Client: This site mixes many lysines and arginines with methionines, a tryptophan and stretches of loop, so a binder has to cope with charge and grease side by side. The target is a MucR family transcriptional regulator from Desulfovibrionales, or possibly one domain of it.

Target sequence: MEEYLKQALDIVKAQASVRSMTEEEITSMVHKIAEGIKRVVEGREDASQAPVIDPKKAIKERTIVCLECGKSFKVLTKKHLASHGLTPKEYKEKWGYKKNTSLVCKSLARERRKKMESMKLWERRKAR

Starting minibinder: SDKYEKLREMLKFFEEEGMEDFFEENREEFLEMIERALKEVGEELAREFRKLIEEKGGLSYKSVIEFMKRVLARQ

Predicted starting complex, target first:
Amino acid sequence: MEEYLKQALDIVKAQASVRSMTEEEITSMVHKIAEGIKRVVEGREDASQAPVIDPKKAIKERTIVCLECGKSFKVLTKKHLASHGLTPKEYKEKWGYKKNTSLVCKSLARERRKKMESMKLWERRKAR
Amino acid sequence: SDKYEKLREMLKFFEEEGMEDFFEENREEFLEMIERALKEVGEELAREFRKLIEEKGGLSYKSVIEFMKRVLARQ
């Protein structure tokens, strides 16, 4: 049991002394605070803007990893990037992606290309 | 025969998340495909679309989507 958990318990104890808290609320708060403390301590050692993962490796076969928070998605949306204060354009510039890079996993990008090529052949298919 | 089918399928494709970059990377090809799909609905619609994409400033991605939606709302 880590020192971060002890620190989180101390904070939750202080909160519980000023208001009612359910068992679920206490458990959830302890976990969230402990994770937050750990992130601050480890983030201090890794304080550069350097990402956890190489930007070239963040776009994977079935997911794309957000370099701001480390979460995985199939599509890195405008709404998600806005929560970090970034437009998709600003995100690409920050991390060195090309202007026209699709912020989606590789399998989805391939599927979209395939669908587009299929649409280009509609007239030829019917004419056969 | 459903003359709106191609246009409807294209709109569904473009409404997927994160499609704007893919559209713009392939802009000319998509505009040609949209114009062809519009011809099946009505020649006058295809001519209107062609005029709009050739005007100074052209048609934004959002405006292309809205044009397609207006045409489909008439079916």
């Amino acid at each position: 049991m880590e020192e971060y958990l002890k620190q989180a318990l101390d904070i939750v104890k202080a909160q519980a002394s000023v208001r009612s808290m359910t068992e679920e609320e206490i458990t959830s708060m302890v976990h969230k605070i402990a994770e937050g403390i750990k992130r601050v301590v480890e983030g201090r050692e890794d304080a550069s803007q350097a990402p956890v993962i190489d930007p070239k490796k963040a776009i994977k076969e079935r997911t794309i990893v957000c370099l701001e928070c480390g979460k995985s998605f199939k599509v890195l949306t405008k709404k998600h990037l806005a929560s970090h204060g970034l437009t998709p354009k600003e995100y690409k510039e920050k991390w060195g992606y090309k202007k026209n890079t699709s912020l989606v996993c590789k399998s989805l990008a391939r599927e979209r290309r395939k669908k587009m090529e299929s649409m280009k052949l509609w007239e030829r298919r019917k004419a056969r | 025969s459903d003359k709106y089918e191609k246009l409807r399928e294209m709109l569904k494709f473009f409404e997927e998340e994160g499609m704007e970059d893919f559209f713009e990377e392939n802009r000319e090809e998509f505009l040609e495909m949209i114009e062809r799909a519009l011809k099946e609905v009505g020649e006058e619609l295809a001519r209107e679309f062609r005029k709009l994409i050739e005007e100074k400033g052209g048609l934004s991605y959002k405006s292309v989507i809205e044009f397609m939606k207006r045409v489909l709302a008439r079916q």

Consultant: All structures and binding effects here are computed predictions, not laboratory measurements. Each mutant is compared with the parent sequence, meaning the best design so far. Edits are always in the binder, and every residue we mention numbered 75 or above is the target's.

Client: What about F13->I, F22->Q, F30->R and R36->T? F13 in helix 1 lies against R112, K115 and M119. In helix 2, F22 covers R112, R113 and M116, F30 meets M116, and R36 grazes E123.

Consultant: This mutant ranks far worse and has no reliable pose. Stripping three aromatic rings from the target helix is a likely cause.

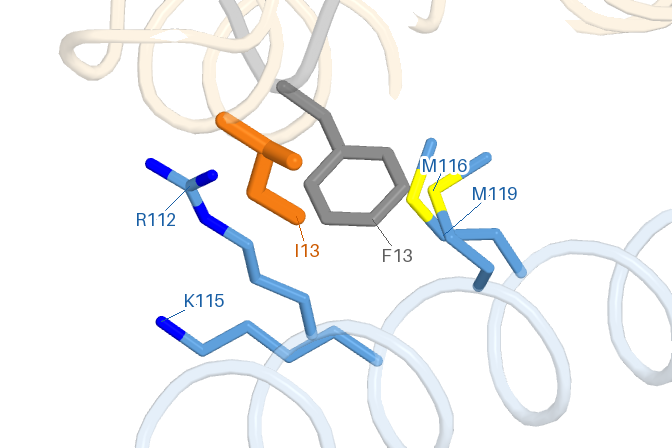
F13->I beside target R112, K115, M116 and M119, with the old side chain gray, the new one orange and the target's residues blue. Only one of the repeated predictions is pictured each time, with dashes for its possible hydrogen bonds; the description keeps to bonds found in a majority of the models.

Client: And E9->L, F22->H, E25->D and E29->R? E9 pairs with K115 and touches W122, F22 spans R112 to M116, E25 meets N100, and E29 pairs with K120.

Consultant: Predicted affinity falls sharply. H22 keeps only R112, L9 and D25 make glancing contacts, and R29 puts positive charge near K120. Lost packing and repulsion probably add up.

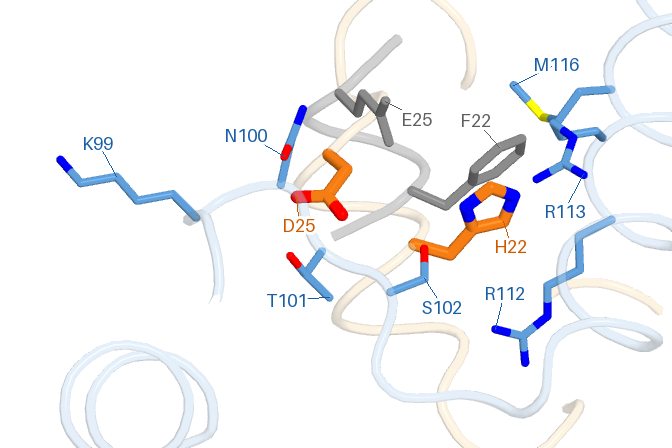
F22->H and E25->D near target N100, R112, R113 and M116.

Client: Suppose we take E9->D, F13->V, E16->Q and E20->D. The glutamates form salt bridges with K115, R112 and K78 respectively, and F13 reaches M119.

Consultant: It comes out far behind in the prediction. The binder shifts, those salt bridges vanish, and V13 only brushes K115. The aspartates keep the charge but may lack the reach.

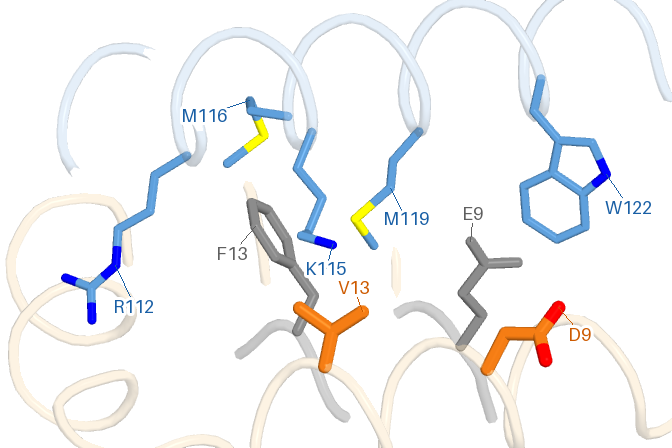
F13->V and E9->D facing target R112, K115, M119 and W122.

Client: How do K6->I, E9->I and F13->R fare? K6 and E9 both lean on W122, while F13 sits against R112, K115 and M119.

Consultant: They are expected to hurt badly, and no dependable pose emerges. Arginine at 13 would plausibly be repelled by R112 and K115.

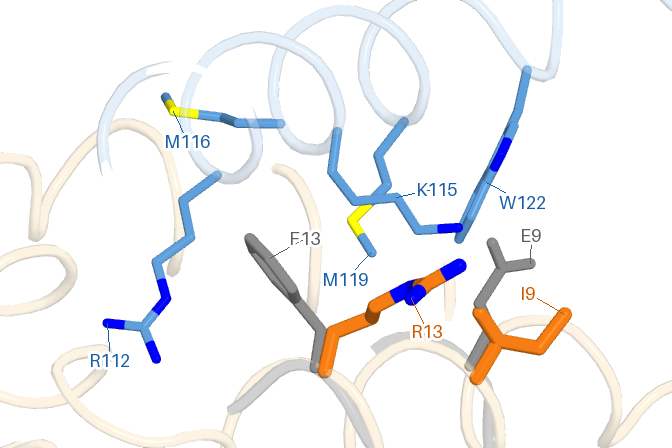
F13->R and E9->I overlaid on the parent pose, near target R112, K115, M119 and W122.

Client: What happens with D2->F, E29->D and R36->F? D2 has no lasting contact, E29 touches M116 and pairs with K120, and R36 grazes E123.

Consultant: This ranks better and becomes the parent sequence. F36 settles against W122, E123, K126 and A127, D29 keeps the K120 salt bridge, and F2 makes no steady contact. The new aromatic packing seems the likeliest contributor, though it is not tested alone.

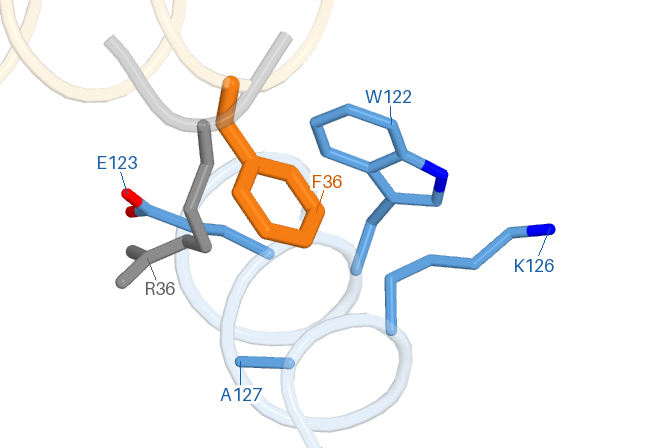
R36->F with target W122, E123, K126 and A127.

Client: Consider K6->E, F13->H, D21->P and N26->H. K6 rests on W122, F13 on R112, K115 and M119, and N26 on M116, while D21 pairs with K92.

Consultant: The mutant is far inferior by the score, with its placement uncertain. Histidine may be too polar at 13, and proline removes an acid and could distort helix 2.

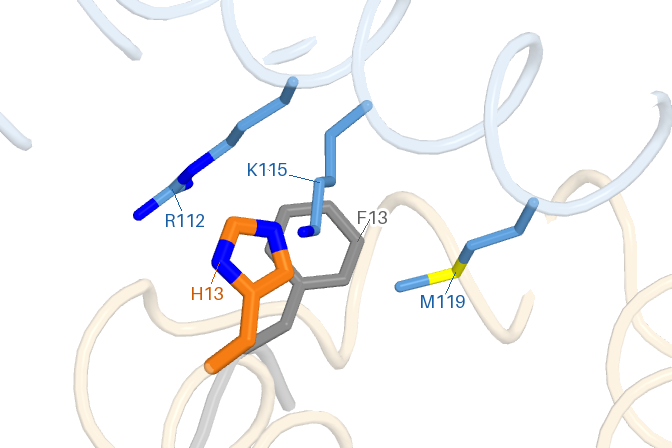
F13->H overlaid on the parent pose, beside target R112, K115 and M119.

Client: What of D21->A, N26->D, D29->G and F36->I? D21 and D29 pair with K92 and K120, N26 touches M116, and F36 occupies the W122 patch.

Consultant: It ranks far worse, and the pose cannot be trusted. Removing two salt-bridging acids and the ring probably matters, and glycine may loosen the helix.

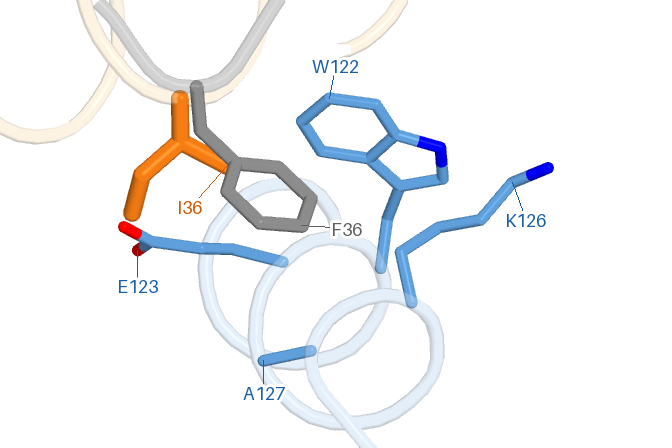
F36->I overlaid on the parent pose, near target W122, E123 and K126.

Client: And D21->T, E25->K, F30->Y and E40->K? D21 pairs with K92 and E40 with K126, while E25 meets N100 and F30 meets M116.

Consultant: Predicted affinity falls steeply, with no clear binding mode. Turning acids into lysines likely suits this positive surface poorly.

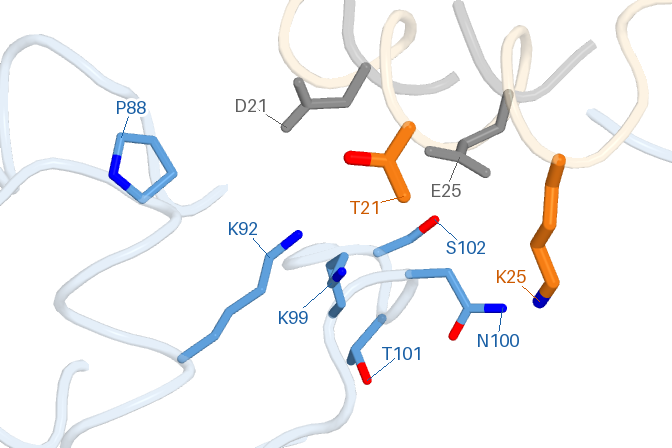
D21->T and E25->K near target K92, K99 and N100.

Client: How about M19->D, E20->L, E25->W and F36->Y? M19 lies along R112, E20 pairs with K78, E25 touches N100, and F36 sits by W122.

Consultant: This comes out far behind the parent sequence. Without a credible pose, contacts cannot explain why, or whether tyrosine alone would be tolerated.

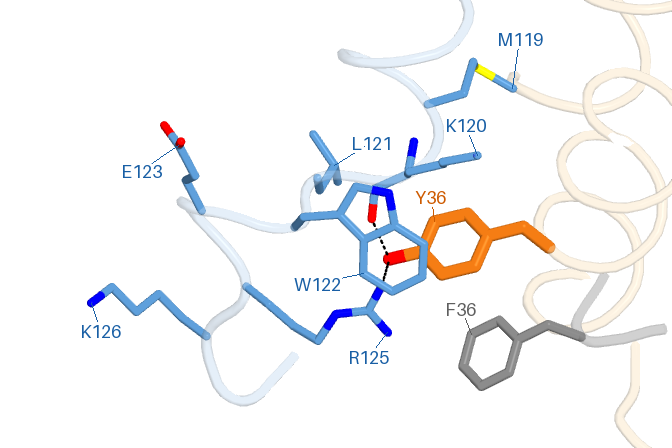
F36->Y among target M119, W122, E123 and K126.

Client: What do K6->R, E17->P, G18->N and M33->I do? K6 touches W122, and M33 touches M119, K120 and E123. In the binder's loop, E17 meets V75 and T77 and hydrogen bonds to R112 through its backbone, while G18 skims V75 and R112.

Consultant: Predicted affinity rises, and all four edits enter the parent sequence. N18 nestles against V75 and V104, hydrogen bonds to the backbone of L76, S102 and L103, and bonds to R112 through its own backbone. P17 keeps the bond to R112, I33 reaches W122, and R6 stays on W122, though near the like charge of R125. An amide can both donate and accept hydrogen bonds, which probably suits these target loops, and proline may steady the turn.

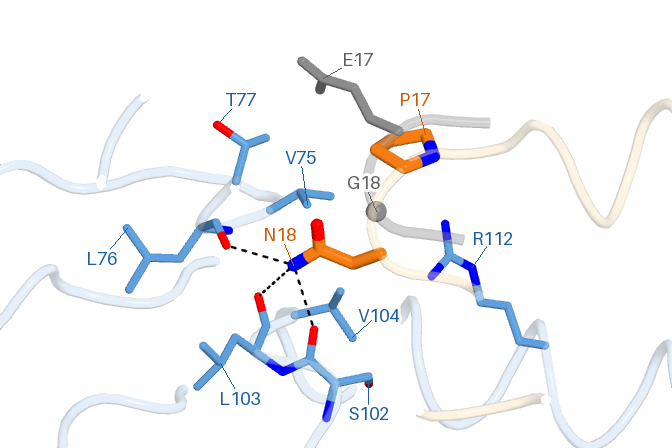
G18->N and E17->P with target V75, L76, S102, L103, V104 and R112.

Client: Take E9->W, P17->W, N18->Y and D21->W. E9 now lies on M119 and W122, P17 and N18 engage the target loops, and D21 pairs with K92.

Consultant: The mutant ranks far worse and finds no convincing pose. Such bulky rings may not fit where small residues meet the loops.

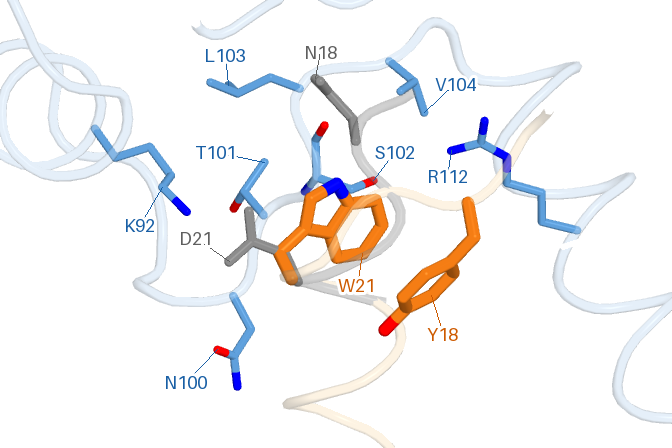
D21->W and N18->Y overlaid on the parent pose, near target K92, S102, L103 and V104.

Client: And M19->W, D21->W, F22->D and A37->F? M19 and F22 share R112, F22 also covers R113 and M116, D21 pairs with K92, and A37 brushes W122.

Consultant: These are expected to hurt greatly, and the binder's position is unresolved. Losing both the ring at 22 and the acid at 21 is a plausible reason.

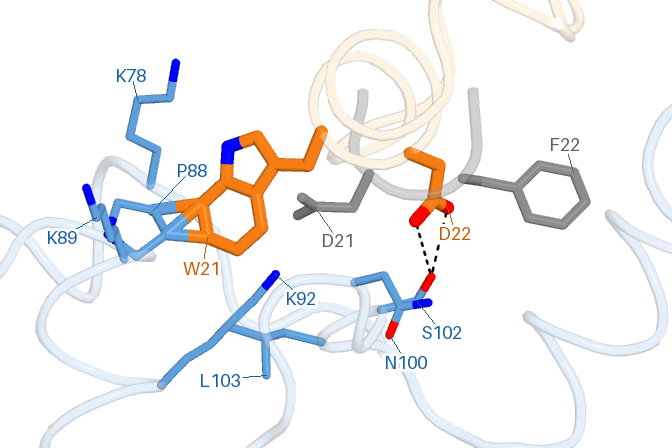
D21->W and F22->D near target K78, K92, N100 and S102.

Client: What about E9->L, F22->D, E25->S and F36->M? E9 touches M119 and W122, F22 covers R112, R113 and M116, E25 now pairs with R113, and F36 meets W122, E123 and K126.

Consultant: By the score it is far inferior. In a shifted pose, D22 pairs with R112 and S25 hydrogen bonds to K92 and the K99 backbone, but M36 only skims K120. New polar contacts apparently cannot replace the two rings.

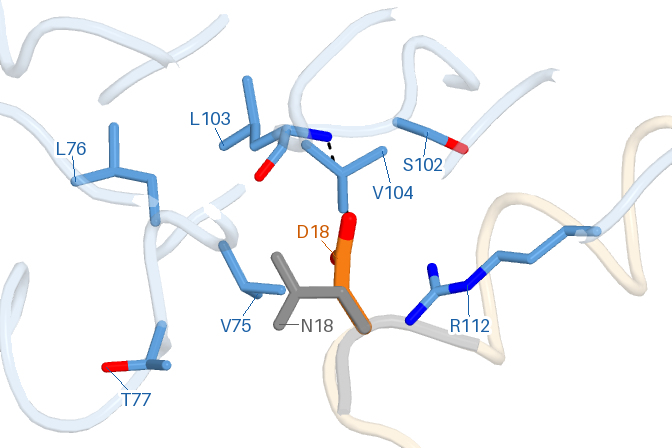
F22->D and E25->S with target K92, K99, S102, R112 and R113.

Client: How do R6->K, M10->L, N18->D and K51->R compare? R6 touches W122, M10 touches M119, N18 bonds to the loop backbones, and K51 in helix 3 has no steady contact.

Consultant: They rank worse. K6 and L10 keep their packing and R51 stays unengaged, but D18 retains only the hydrogen bond to L103. Aspartate's side chain cannot donate as the amide does, which may outweigh its favorable charge.

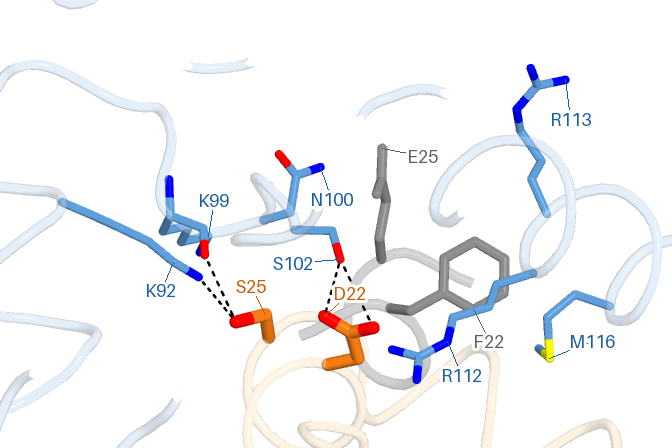
N18->D beside target L76, S102, L103 and R112.

Client: Suppose the edits are R6->K, M19->E and F30->W. Those residues rest on W122, R112 and M116 respectively.

Consultant: Predicted affinity falls a long way. E19 gains a salt bridge with R112, and K6 and W30 reach M119, but the binder shifts and both E9 and F13 lose M119. The larger ring may push helix 1 out of place.

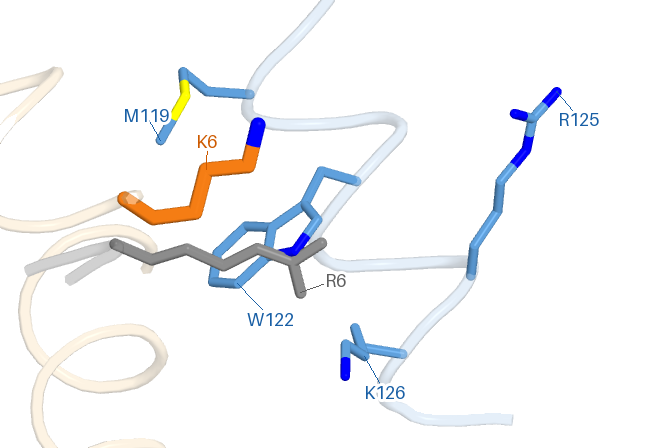
R6->K near target M119, W122, R125 and K126.

Client: And R6->M, F22->L, N26->F and F36->P? R6 and F36 both touch W122, F22 covers R112, R113 and M116, and N26 meets M116.

Consultant: It comes out far behind in the prediction. M6 and F26 keep those contacts, but L22 holds only R112 and P36 scarcely reaches E123. Leucine seems too small a substitute, and proline may also bend helix 2.

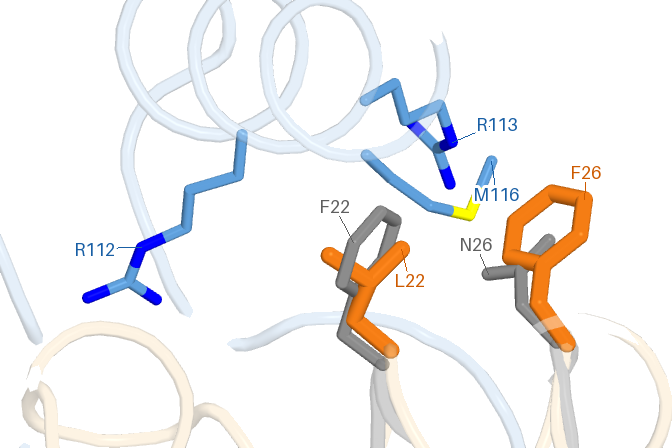
F22->L and N26->F against target R112, R113 and M116.

Client: What do F2->D, D29->E and I33->M give? F2 has no steady contact, D29 pairs with K120, and I33 lies on M119, K120 and W122.

Consultant: Restoring these starting residues ranks worse. E29 keeps its salt bridge but approaches the like charge of E117, and M33 misses W122. Either could contribute, while contacts would not explain any effect at position 2.

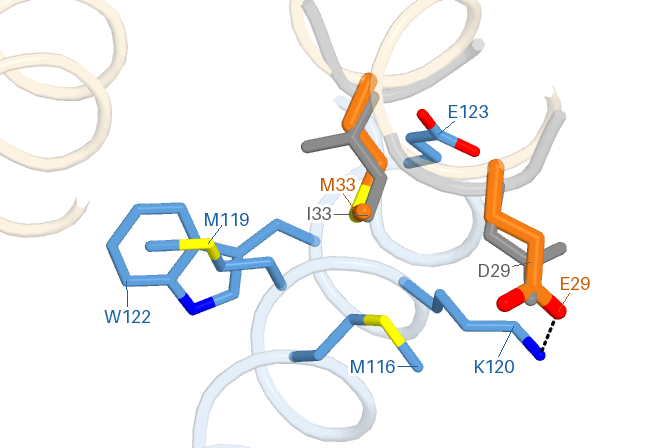
I33->M and D29->E with target M119, K120 and W122.

Client: How about R6->M, N26->D, F36->A and A37->L? R6 leans on W122, N26 on M116, and F36 on W122, E123 and K126, while A37 brushes W122.

Consultant: The mutant is far inferior by the score. M6, A36 and L37 all touch W122, but position 36 loses E123 and K126, E9 loses its packing, and N18 loses its bond to R112. A neighboring leucine apparently cannot stand in for the ring.

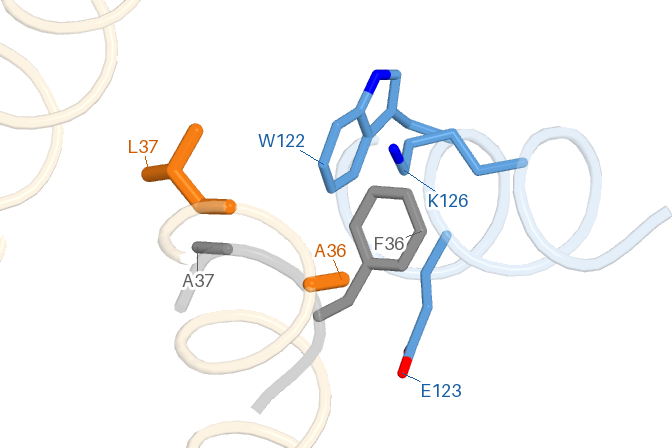
F36->A and A37->L beside target W122, E123 and K126.

Client: Which design is best overall?

Consultant: The one carrying D2->F, K6->R, E17->P, G18->N, E29->D, M33->I and R36->F. It ranks far better than the start, and its interface is predicted with confidence.

Final sequence: SFKYERLREMLKFFEEPNMEDFFEENREDFLEIIEFALKEVGEELAREFRKLIEEKGGLSYKSVIEFMKRVLARQ

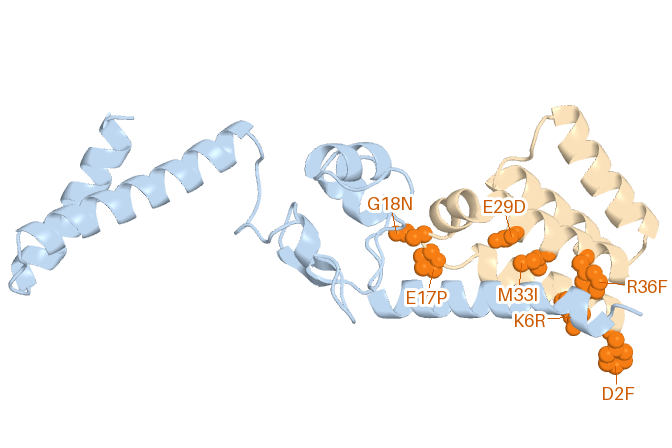
The whole final complex, with the target pale blue, the binder pale orange and side chains that differ from the start as orange spheres.

Client: So what does this target want from a binder?

Consultant: The predictions favor a hydrophobic strip along the target helix: phenylalanine at 13 against R112, K115 and M119, at 22 against R112, R113 and M116, and at 36 against W122, E123 and K126, supported by F30 and I33. Even the charged target side chains offer carbon stems for rings to rest on. Around that strip, the predictions favor acids at 16, 21, 25 and 29, paired with R112, K92, R113 and K120. In the binder's loop they favor proline at 17 and an asparagine at 18 that bonds to the target's backbone.

Because the edits come in groups, each single preference is an inference. With that caution, the predictions argue against smaller or polar replacements for the phenylalanines, positive charges in place of the acids, proline within helix 2, and bulky rings at 17, 18 and 21. They also disfavor gaining a salt bridge at the expense of the aromatic packing.